The target was a TF-B3 domain-containing protein from Malvaceae.

Target sequence: MELCSKILKRTDVEVRLSFPTATMRKHFRLDQEGGKSVDFKVTDKYAKVWPFRLYTRNNGHPKPVLTKGWINFVKKNKLRVGDKVIFFVHENGDQLGIRVQRNIKLLGQEHWAEYM

Starting design, a nanobody numbered sequentially along the chain shown: DVQLQASGGGSVQAGGSLRLSCVASQNISTMPTVGWYRQVPGSQRERVALIVGGRIRYAGSVEGRFTISRDNAKNSIYLQMNNLKPEDSAVYYCRAKDFVEYWGQGTQVTVSS

Backbone model:
Amino acid sequence: MELCSKILKRTDVEVRLSFPTATMRKHFRLDQEGGKSVDFKVTDKYAKVWPFRLYTRNNGHPKPVLTKGWINFVKKNKLRVGDKVIFFVHENGDQLGIRVQRNIKLLGQEHWAEYM
Amino acid sequence: DVQLQASGGGSVQAGGSLRLSCVASQNISTMPTVGWYRQVPGSQRERVALIVGGRIRYAGSVEGRFTISRDNAKNSIYLQMNNLKPEDSAVYYCRAKDFVEYWGQGTQVTVSS
């Protein structure tokens, strides 16, 4: 079950993954206290586990970003600007998954293909 | 901050029934995962019942006796426990999760033979 997705921008590829405001309101709480960080793990389609750190600033509107582990994931898997990253819950309910789709043209039409 | 308040525990004879309730302080209808877990002192917390999206799963030891449900209008998660056995005695915890998980404080269930 999909939690959220994002089409990667340059800063998402070069610096950190930021989440859209609607995603923040839906899945990340404003009242987490005091600029807290949360570590979590996602599993990719190759069964590899990737640790990430979610950081939420406590200065008005929280902006959850993945600050640790994200760029390593981008580099190791050669992600690009324009790729779609999808976070989801596995059917067992306890594990988070990550998928990446890449836009391709097929027969003159754009399609999202599974990249990883 | 989402706070989960669990209630409905108590003492019951074997073969009896209890209904656990878990009320969230905020809207959790968009959270894909809700569930009930239980823990006996000295043991790991174990999964009892789980809703993931639209799919329901039970531990084998409770299947056919327990029913998990959620009521999004009341922001609540329920566990109907029928045909209770002494082995079902534990502290029961509700859980809601997306990227972050939230736990209730627990409610004691004691089943006497």

Structures and outcomes alike were computed, with binding effects judged from modelled complexes and never measured.

### Trial 1: T33→I/R55→L/Y102→H

The T33→I/R55→L/Y102→H mutant was a poorer predicted binder than the starting design, which stayed the current lead. In the lead, T33 in CDR1 lay against G93 of the target, R55 in CDR2 formed a salt bridge with the target's E91, and Y102 in CDR3 made only slight contact with R29. The mutant could not be placed reliably on the target, so its new contacts are unknown. One likely cost was at position 55, where leucine has no charge to offer the acidic E91, but the three replacements were not separated.

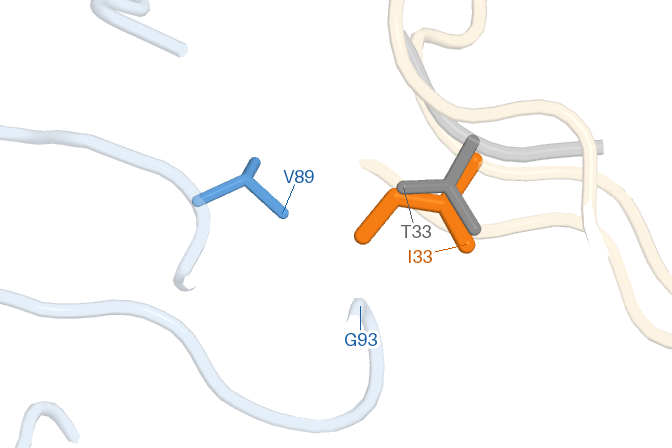
Close-up of the T33→I replacement near target residues V89 and G93, with the old side chain in gray, the new one in orange and the target in blue. Dashes in these pictures mark polar contacts in a single prediction; some don't hold up in repeat predictions, and the text doesn't count them.

### Trial 2: P32→Y/D98→H

The P32→Y/D98→H mutant was predicted to be strongly harmful to binding, and the current lead was kept. P32, in CDR1, had rested against the nonpolar target residues M1, L3 and V89. D98, in CDR3, had hydrogen-bonded to the target's H27. No trustworthy placement came out of the model for the mutant. Exchanging an acid for a histidine beside H27 probably removed a favorable polar partner, although the effect of tyrosine at position 32 could not be told apart from it.

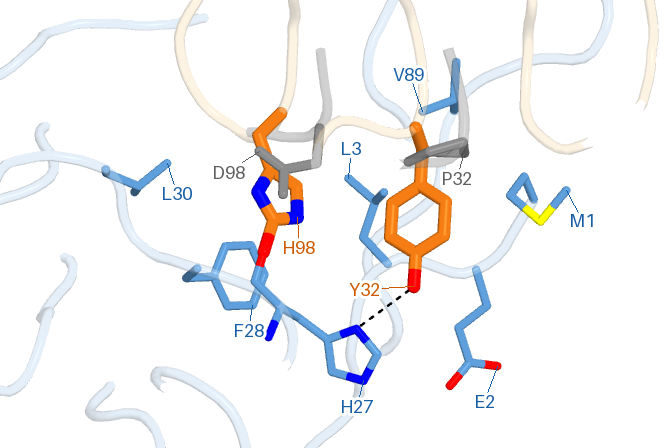
Close-up of the P32→Y and D98→H replacements near target residues M1, L3, H27 and V89.

### Trial 3: T33→S/G53→D/F99→L

With T33→S/G53→D/F99→L, predicted binding was greatly reduced, and the current lead did not change. T33 touched G93, while G53, in CDR2, came only just within reach of M1. F99, in CDR3, was the most buried of the three, surrounded by L3, C4, H27, F28, F40 and F87 of the target. The mutant's pose was too uncertain to show what replaced these contacts. A plausible problem was the aspartate at position 53, which put a negative charge near the nonpolar M1. Whether the smaller leucine at position 99 also hurt was left open.

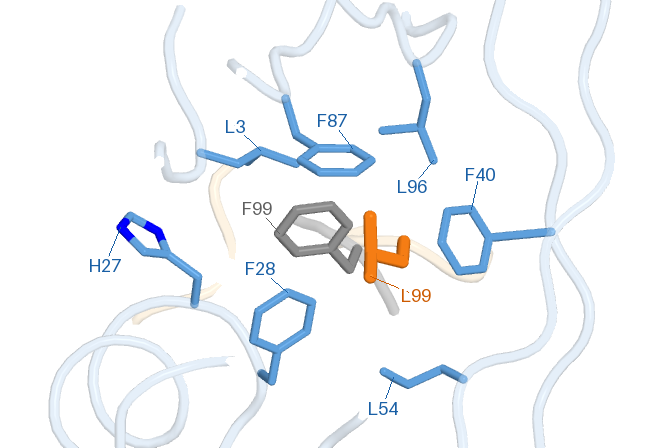
Close-up of the F99→L replacement near target residues L3, H27, F28, F40 and F87.

### Trial 4: M31→F/V52→F

The M31→F/V52→F mutant was predicted to be harmless but no better, so the current lead was retained. M31, in CDR1, had no steady contact with the target, whereas F31 settled against R29. In CDR2, V52 had touched only G93; F52 reached M1, V89, E91 and G93, as expected of a larger aromatic side chain. T33 also gained a side-chain hydrogen bond to the backbone of G93. The contacts do not explain why this wider interface brought no predicted gain.

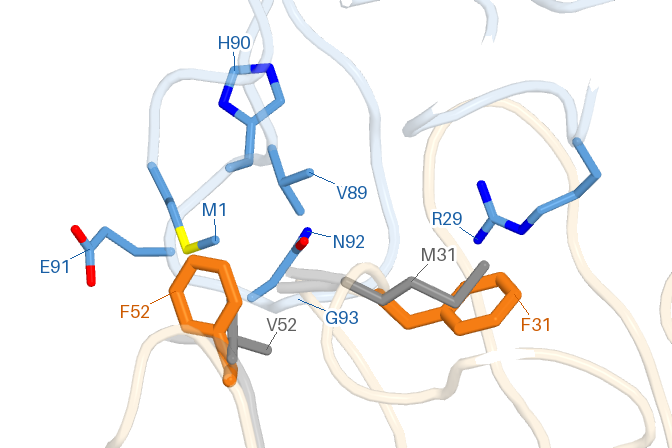
Close-up of the M31→F and V52→F replacements near target residues M1, R29, V89, E91 and G93.

### Trial 5: V52→F/R95→Y/K97→Y

The V52→F/R95→Y/K97→Y mutant was predicted to improve binding and became the current lead. F52 lay against E91, N92 and G93 of the target. In CDR3, R95 gave up its salt bridge with D94, and Y95 rested against that same residue instead. K97 had made only slight contacts, but Y97 sat against D94 and Q95 and its side chain hydrogen-bonded to the backbone of L96. T33 again gained its hydrogen bond to the G93 backbone, while T30 lost its contact with K26. The added aromatic surface may have more than repaid the lost salt bridge. Since V52→F had also been present in the neutral mutant of trial 4, it cannot be given the credit alone.

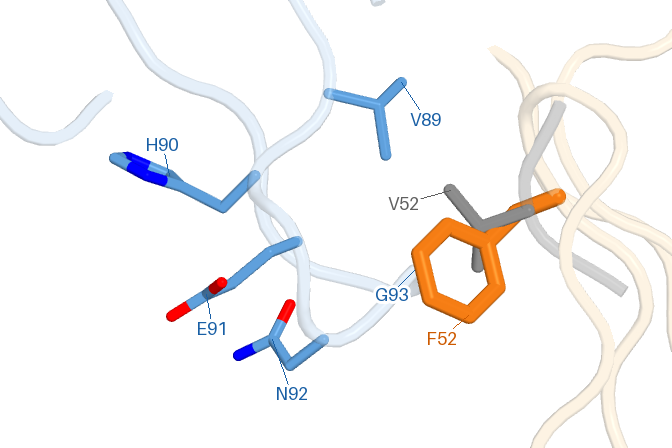
Close-up of the V52→F replacement near target residues E91, N92 and G93.

### Trial 6: M31→Y/R55→L/Y95→F

The modelled interface deteriorated sharply in the M31→Y/R55→L/Y95→F mutant, and the current lead was kept. Before the change, M31 touched R29, R55 made a marginal contact with E91, and Y95 lay against D94. The model gave no dependable position for the new side chains. Loss of the positive charge at position 55, close to the acidic E91, may have contributed, as it may have in trial 1. Phenylalanine at position 95 also lacked tyrosine's hydroxyl beside D94, and the trial did not separate these effects.

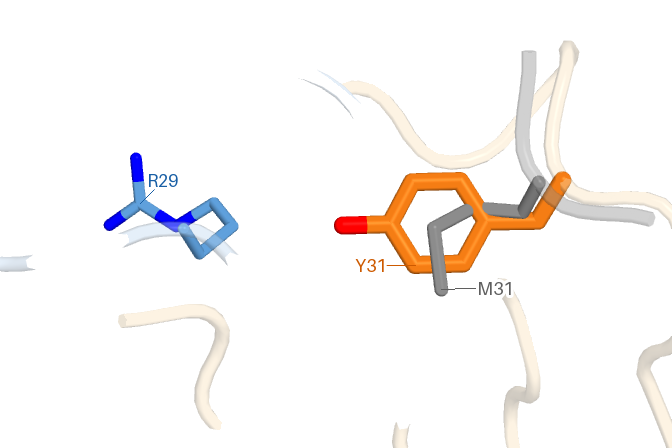
Close-up of the M31→Y replacement near target residue R29.

### Trial 7: R57→M/D98→S/F99→L

The R57→M/D98→S/F99→L mutant was a far poorer predicted binder, leaving the current lead in place. R57, in CDR2, had made slight contact with E91 and N92. D98 had hydrogen-bonded to H27 and formed a salt bridge with R29, and F99 filled a mostly nonpolar site made by L3, H27, F28, F40, F87 and L96. The mutant was not placed with confidence. Serine cannot supply the negative charge that D98 had offered R29, which is a reasonable partial explanation.

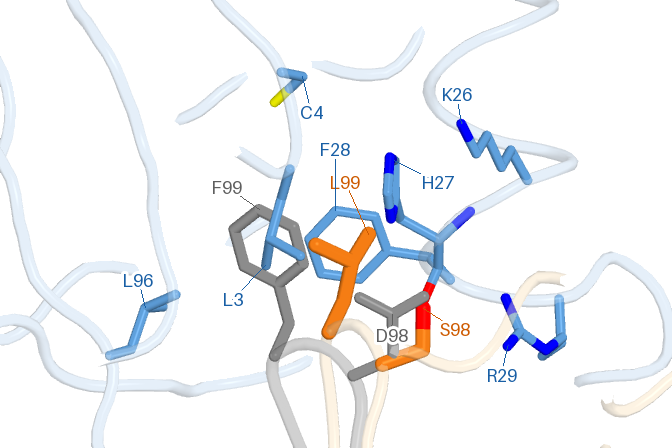
Close-up of the D98→S and F99→L replacements, laid onto the earlier design's pose, near target residues L3, H27, F28, R29 and L96.

### Trial 8: P32→F/T33→A/Y102→E

Replacing three residues as P32→F/T33→A/Y102→E was predicted to be severely harmful, and the current lead stood. P32 had been in contact with M1 and L3. T33 touched G93 and hydrogen-bonded to its backbone, and Y102 only grazed F28 and R29. How the mutant would sit on the target remained unclear. Alanine has no hydroxyl with which to keep the hydrogen bond to G93, so position 33 was a likely source of trouble, though not a proven one.

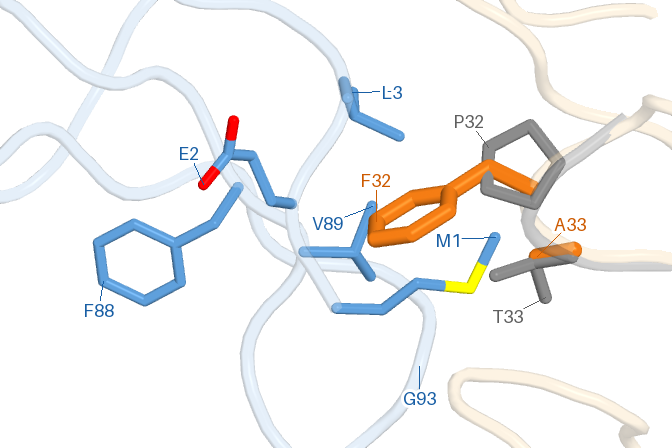
Close-up of the P32→F and T33→A replacements, laid onto the earlier design's pose, near target residues M1, L3 and G93.

### Trial 9: T30→R/Y97→L

The T30→R/Y97→L mutant was a better predicted binder and became the current lead. In CDR1, T30 had been at the edge of K26 and R29; R30 made only a marginal contact with R25, a residue of like charge. In CDR3, Y97 had touched D94 and Q95 and hydrogen-bonded to the L96 backbone. L97 lost that bond but lay against V89, D94 and L96. F99 gained contact with F19 and lost L96, and M31 moved off R29. Leucine's nonpolar side chain suited V89 and L96, which may account for the gain, since R30 showed no obviously favorable contact.

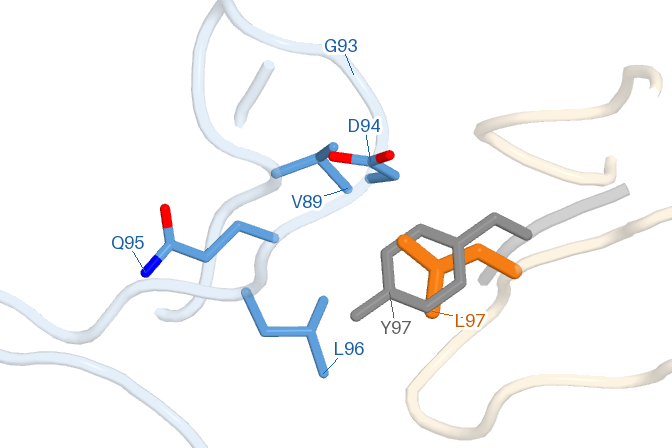
Close-up of the Y97→L replacement near target residues V89, D94, Q95 and L96.

### Trial 10: M31→F/P32→Y/F99→L

Predicted binding was improved by the M31→F/P32→Y/F99→L mutant, which became the current lead. Position 31 had no steady contact with the target before or after. P32 had touched M1 and L3, while Y32 met L3, H27, V89 and L96 and its side chain hydrogen-bonded to the backbone of H27. At position 99, the broad phenylalanine contacts gave way to a smaller set for leucine, with F28, F40 and L54. R47, a framework residue, gained contacts with N92 and D94. In exchange, L97 lost V89 and L96, and D98 lost its hydrogen bond to H27. Tyrosine's mix of aromatic surface and a polar hydroxyl probably suited the site around H27. P32→Y and F99→L had each appeared earlier in mutants predicted to be much worse, so their value seemed to depend on the accompanying residues.

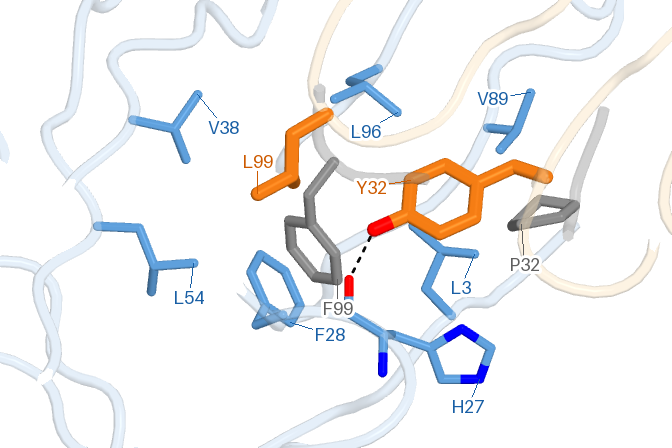
Close-up of the P32→Y and F99→L replacements near target residues L3, H27, F28, L54, V89 and L96.

### Trial 11: G53→D/R57→M/V100→P

The G53→D/R57→M/V100→P mutant was predicted to impair binding greatly, and the current lead was kept. G53 sat at the margin of M1, and the side chain of R57 hydrogen-bonded to the backbone of E91. V100, in CDR3, was only loosely in touch with V38 and D39. No reliable pose was obtained for the mutant. Methionine cannot make the hydrogen bond that R57 gave to E91, which may explain part of the loss.

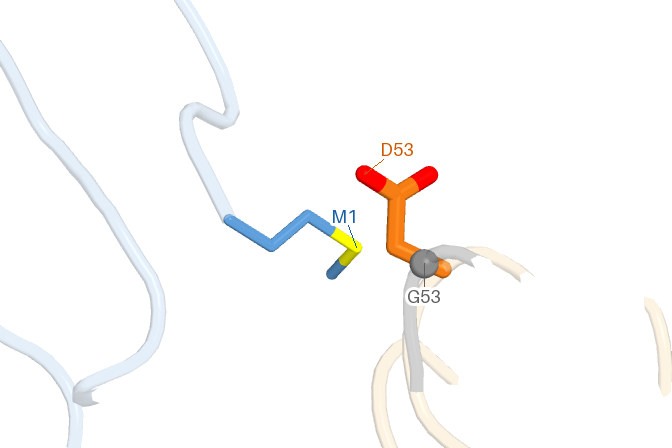
Close-up of the G53→D replacement, laid onto the earlier design's pose, near target residue M1.

### Trial 12: S29→D/Y95→R

The S29→D/Y95→R mutant was predicted to be much more harmful than its contacts would suggest, and the current lead remained. Position 29, in CDR1, had no steady contact with the target in either version. Y95 lay against D94 and hydrogen-bonded to its backbone, and R95 kept both interactions. The only listed loss was the contact between R47 and D94. That change seems too small to explain so large a drop.

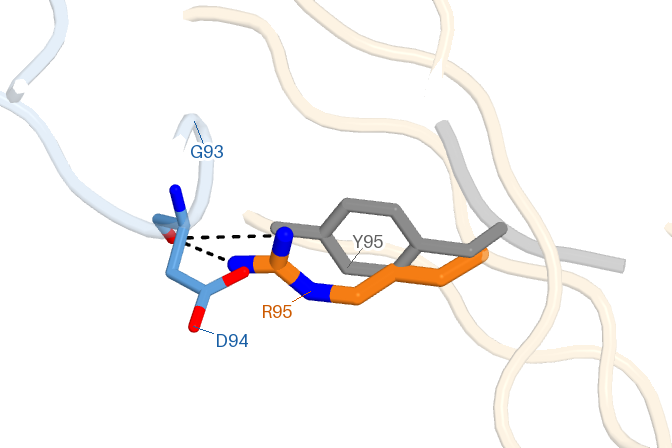
Close-up of the Y95→R replacement near target residues G93 and D94.

### Trial 13: T33→S/F52→G/R57→M

The T33→S/F52→G/R57→M mutant was a poorer predicted binder, so the current lead was unchanged. S33 kept the hydrogen bond to the G93 backbone but lost the other contact T33 had made there. F52 had covered E91, N92 and G93, whereas G52 touched nothing steadily. M57 gained contact with N92 and G93 but lost the hydrogen bond to E91, and R47 drew away from N92 and D94. Glycine has no side chain to fill the space left by phenylalanine, the clearest likely cost among the three.

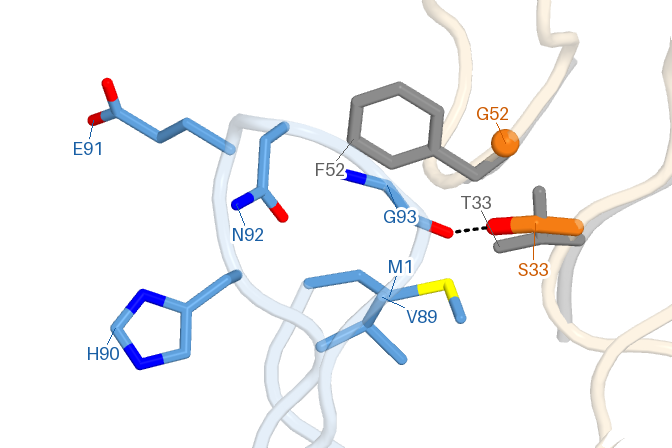
Close-up of the T33→S and F52→G replacements near target residues E91, N92 and G93.

### Trial 14: R30→S/G53→D/R57→M

With R30→S/G53→D/R57→M, the modelled interface became far worse, and the current lead was retained. R30 sat near R29, a residue of the same charge, so its removal might have been expected to relieve some repulsion. G53 was at the edge of M1, and R57 hydrogen-bonded to the E91 backbone. The mutant's pose was not dependable. The G53→D/R57→M pair had also been present in trial 11, and a charge beside M1 together with a lost polar contact at E91 could fit both results.

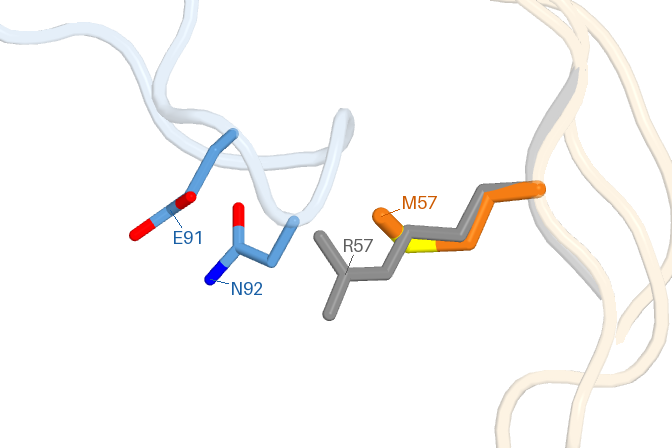
Close-up of the R57→M replacement, laid onto the earlier design's pose, near target residues E91 and N92.

### Trial 15: L97→I/D98→E/L99→F

The L97→I/D98→E/L99→F mutant was predicted to be strongly harmful, and the current lead was kept. All three positions are in CDR3. L97 touched D94, D98 had little more than a passing contact with L96, and L99 lay among F28, F40 and L54. The model could not settle on a pose for the mutant. Phenylalanine is bulkier than leucine and may no longer have fitted at position 99 once Y32 was present. D98→E kept the negative charge, so charge loss cannot explain this result.

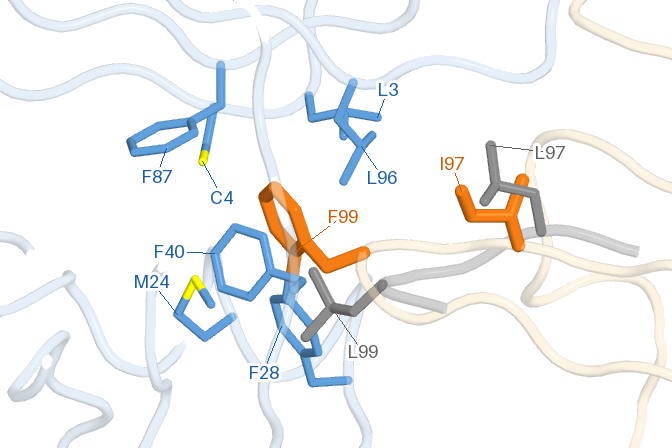
Close-up of the L97→I and L99→F replacements near target residues L3, F28, F40 and L96.

### Trial 16: F52→H/L97→I/L99→Y

The F52→H/L97→I/L99→Y mutant was a far poorer predicted binder than the current lead, which stayed in place. F52 had spanned E91, N92 and G93, L97 had touched D94, and L99 had occupied the nonpolar site of F28, F40 and L54. The new side chains could not be positioned with any certainty. Tyrosine is both larger and more polar than leucine, a poor match for that site, but the other two replacements may have contributed as well.

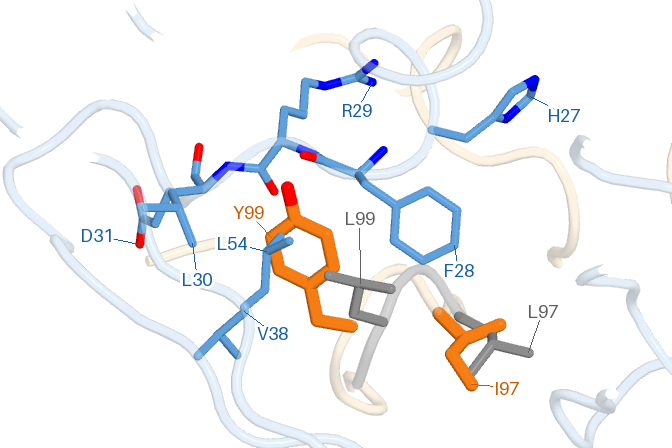
Close-up of the L97→I and L99→Y replacements, laid onto the earlier design's pose, near target residues F28, V38 and L54.

### Trial 17: Y32→L/G53→N/R57→M

The Y32→L/G53→N/R57→M mutant was predicted to impair binding, and the current lead was kept. Y32 had contacted L3, H27, V89 and L96 and hydrogen-bonded to the H27 backbone; L32 touched only L3. N53 gained a contact with M1, and M57 exchanged its predecessor's hydrogen bond to E91 for contact with N92. R55 picked up a hydrogen bond to the E91 backbone, but L50 moved off G93 and F52 off N92. Leucine has neither the aromatic ring nor the hydroxyl of tyrosine, which probably explains much of the contraction around position 32.

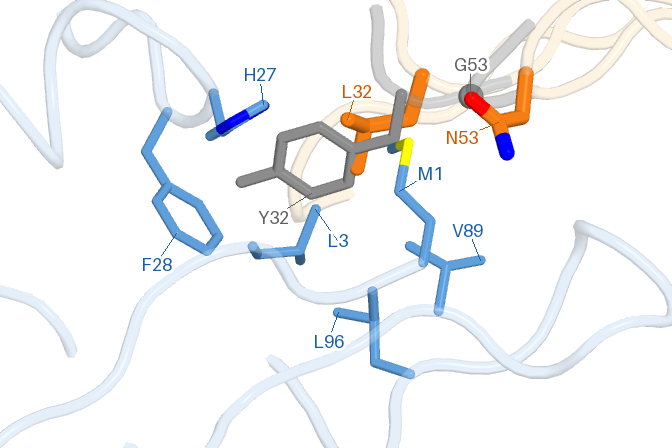
Close-up of the Y32→L and G53→N replacements near target residues M1, L3, H27, V89 and L96.

### Trial 18: F52→I/V100→A

Predicted binding was reduced in the F52→I/V100→A mutant, leaving the current lead unchanged. I52 kept G93 but lost E91 and N92, and A100 lost the faint contacts V100 had made with V38 and D39. R47 also moved off D94. New contacts appeared from R30 to R29, Y32 to M1 and L99 to V38, yet they did not offset the losses. Isoleucine is smaller than phenylalanine and not aromatic, so it probably covered this patch less well.

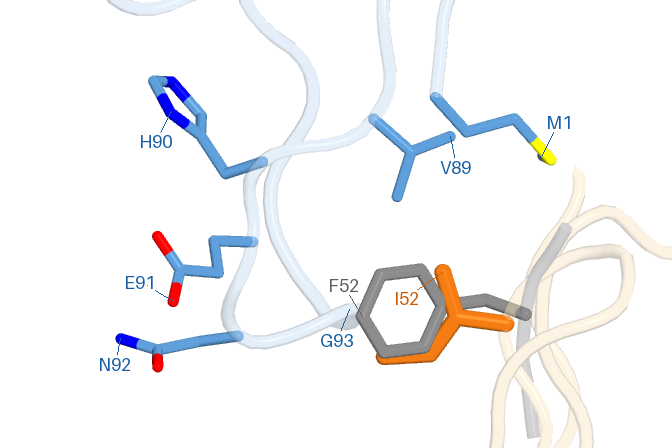
Close-up of the F52→I replacement near target residues E91, N92 and G93.

### Trial 19: Y32→F/F52→K/Y95→L

The Y32→F/F52→K/Y95→L mutant was predicted to be severely harmful, and the current lead was kept. The side chains of Y32 and Y95 had hydrogen-bonded to the backbones of H27 and D94, respectively, and F52 had covered E91, N92 and G93. The mutant had no trustworthy pose. Phenylalanine and leucine both lack the hydroxyl of tyrosine, so both hydrogen bonds were probably lost, though lysine at position 52 may also have done harm.

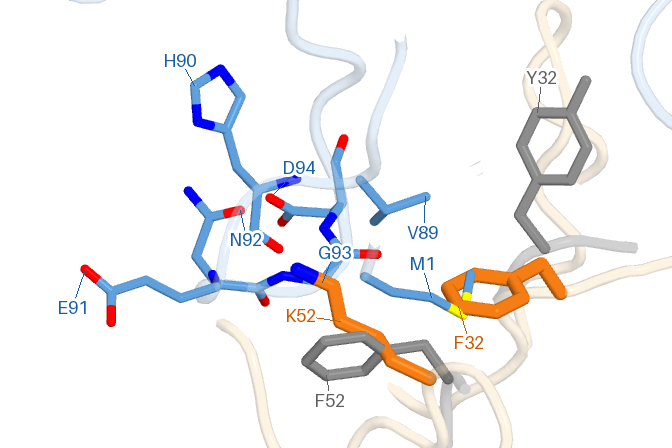
Close-up of the Y32→F and F52→K replacements, laid onto the earlier design's pose, near target residues H90, E91, N92 and G93.

### The best design

The overall best was the trial 10 mutant, a far better predicted binder than the starting design, with a modelled interface of moderate confidence. It carried T30→R/M31→F/P32→Y/V52→F/R95→Y/K97→L/F99→L.

Final design: DVQLQASGGGSVQAGGSLRLSCVASQNISRFYTVGWYRQVPGSQRERVALIFGGRIRYAGSVEGRFTISRDNAKNSIYLQMNNLKPEDSAVYYCYALDLVEYWGQGTQVTVSS

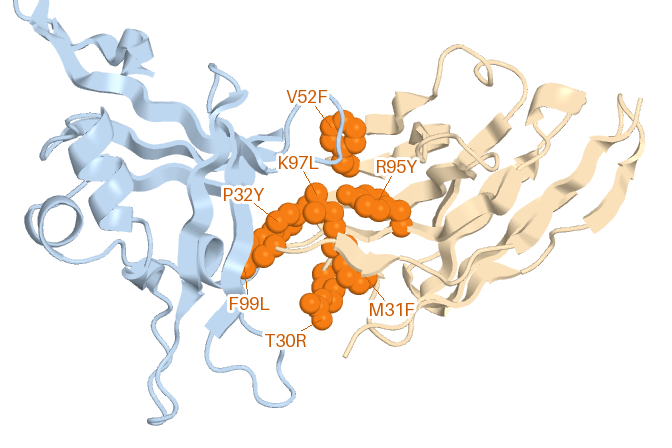
The whole final complex, with the target in pale blue, the binder in pale orange and the side chains that differ from the start as orange spheres.

### What this target wants from a binder

The predictions favor an interface centered on the target's 89–96 strand and loop, with a second anchor around L3, H27, F28, F40 and L54.

Position 52 appears to need a large aromatic side chain to cover E91, N92 and G93. Every mutant that replaced F52, with glycine, histidine, isoleucine or lysine, was predicted to be worse, though always alongside other changes. Position 32 favors tyrosine, which combines aromatic contact with a hydrogen bond to H27; leucine and phenylalanine both appeared in losing mutants. Tyrosine at position 95 is favored beside D94, although the poor result with arginine there remains unexplained. R47 supplies the positive charge that pairs with D94.

Leucine is favored at positions 97 and 99 in the final setting. At 99, its value seems to depend on neighboring residues, because it also featured in losing mutants before Y32 was in place. T33 and R57 are best kept for their hydrogen bonds to G93 and E91, and R55 is best left alone near the acidic E91, but none of these was tested by itself.

The predictions advise against aspartate at position 53, which appeared only in strongly harmful mutants, and against small or charged side chains at position 52. The roles of R30 and F31 remain unclear: both came in with winning mutants, yet neither showed a clearly favorable contact in the final design.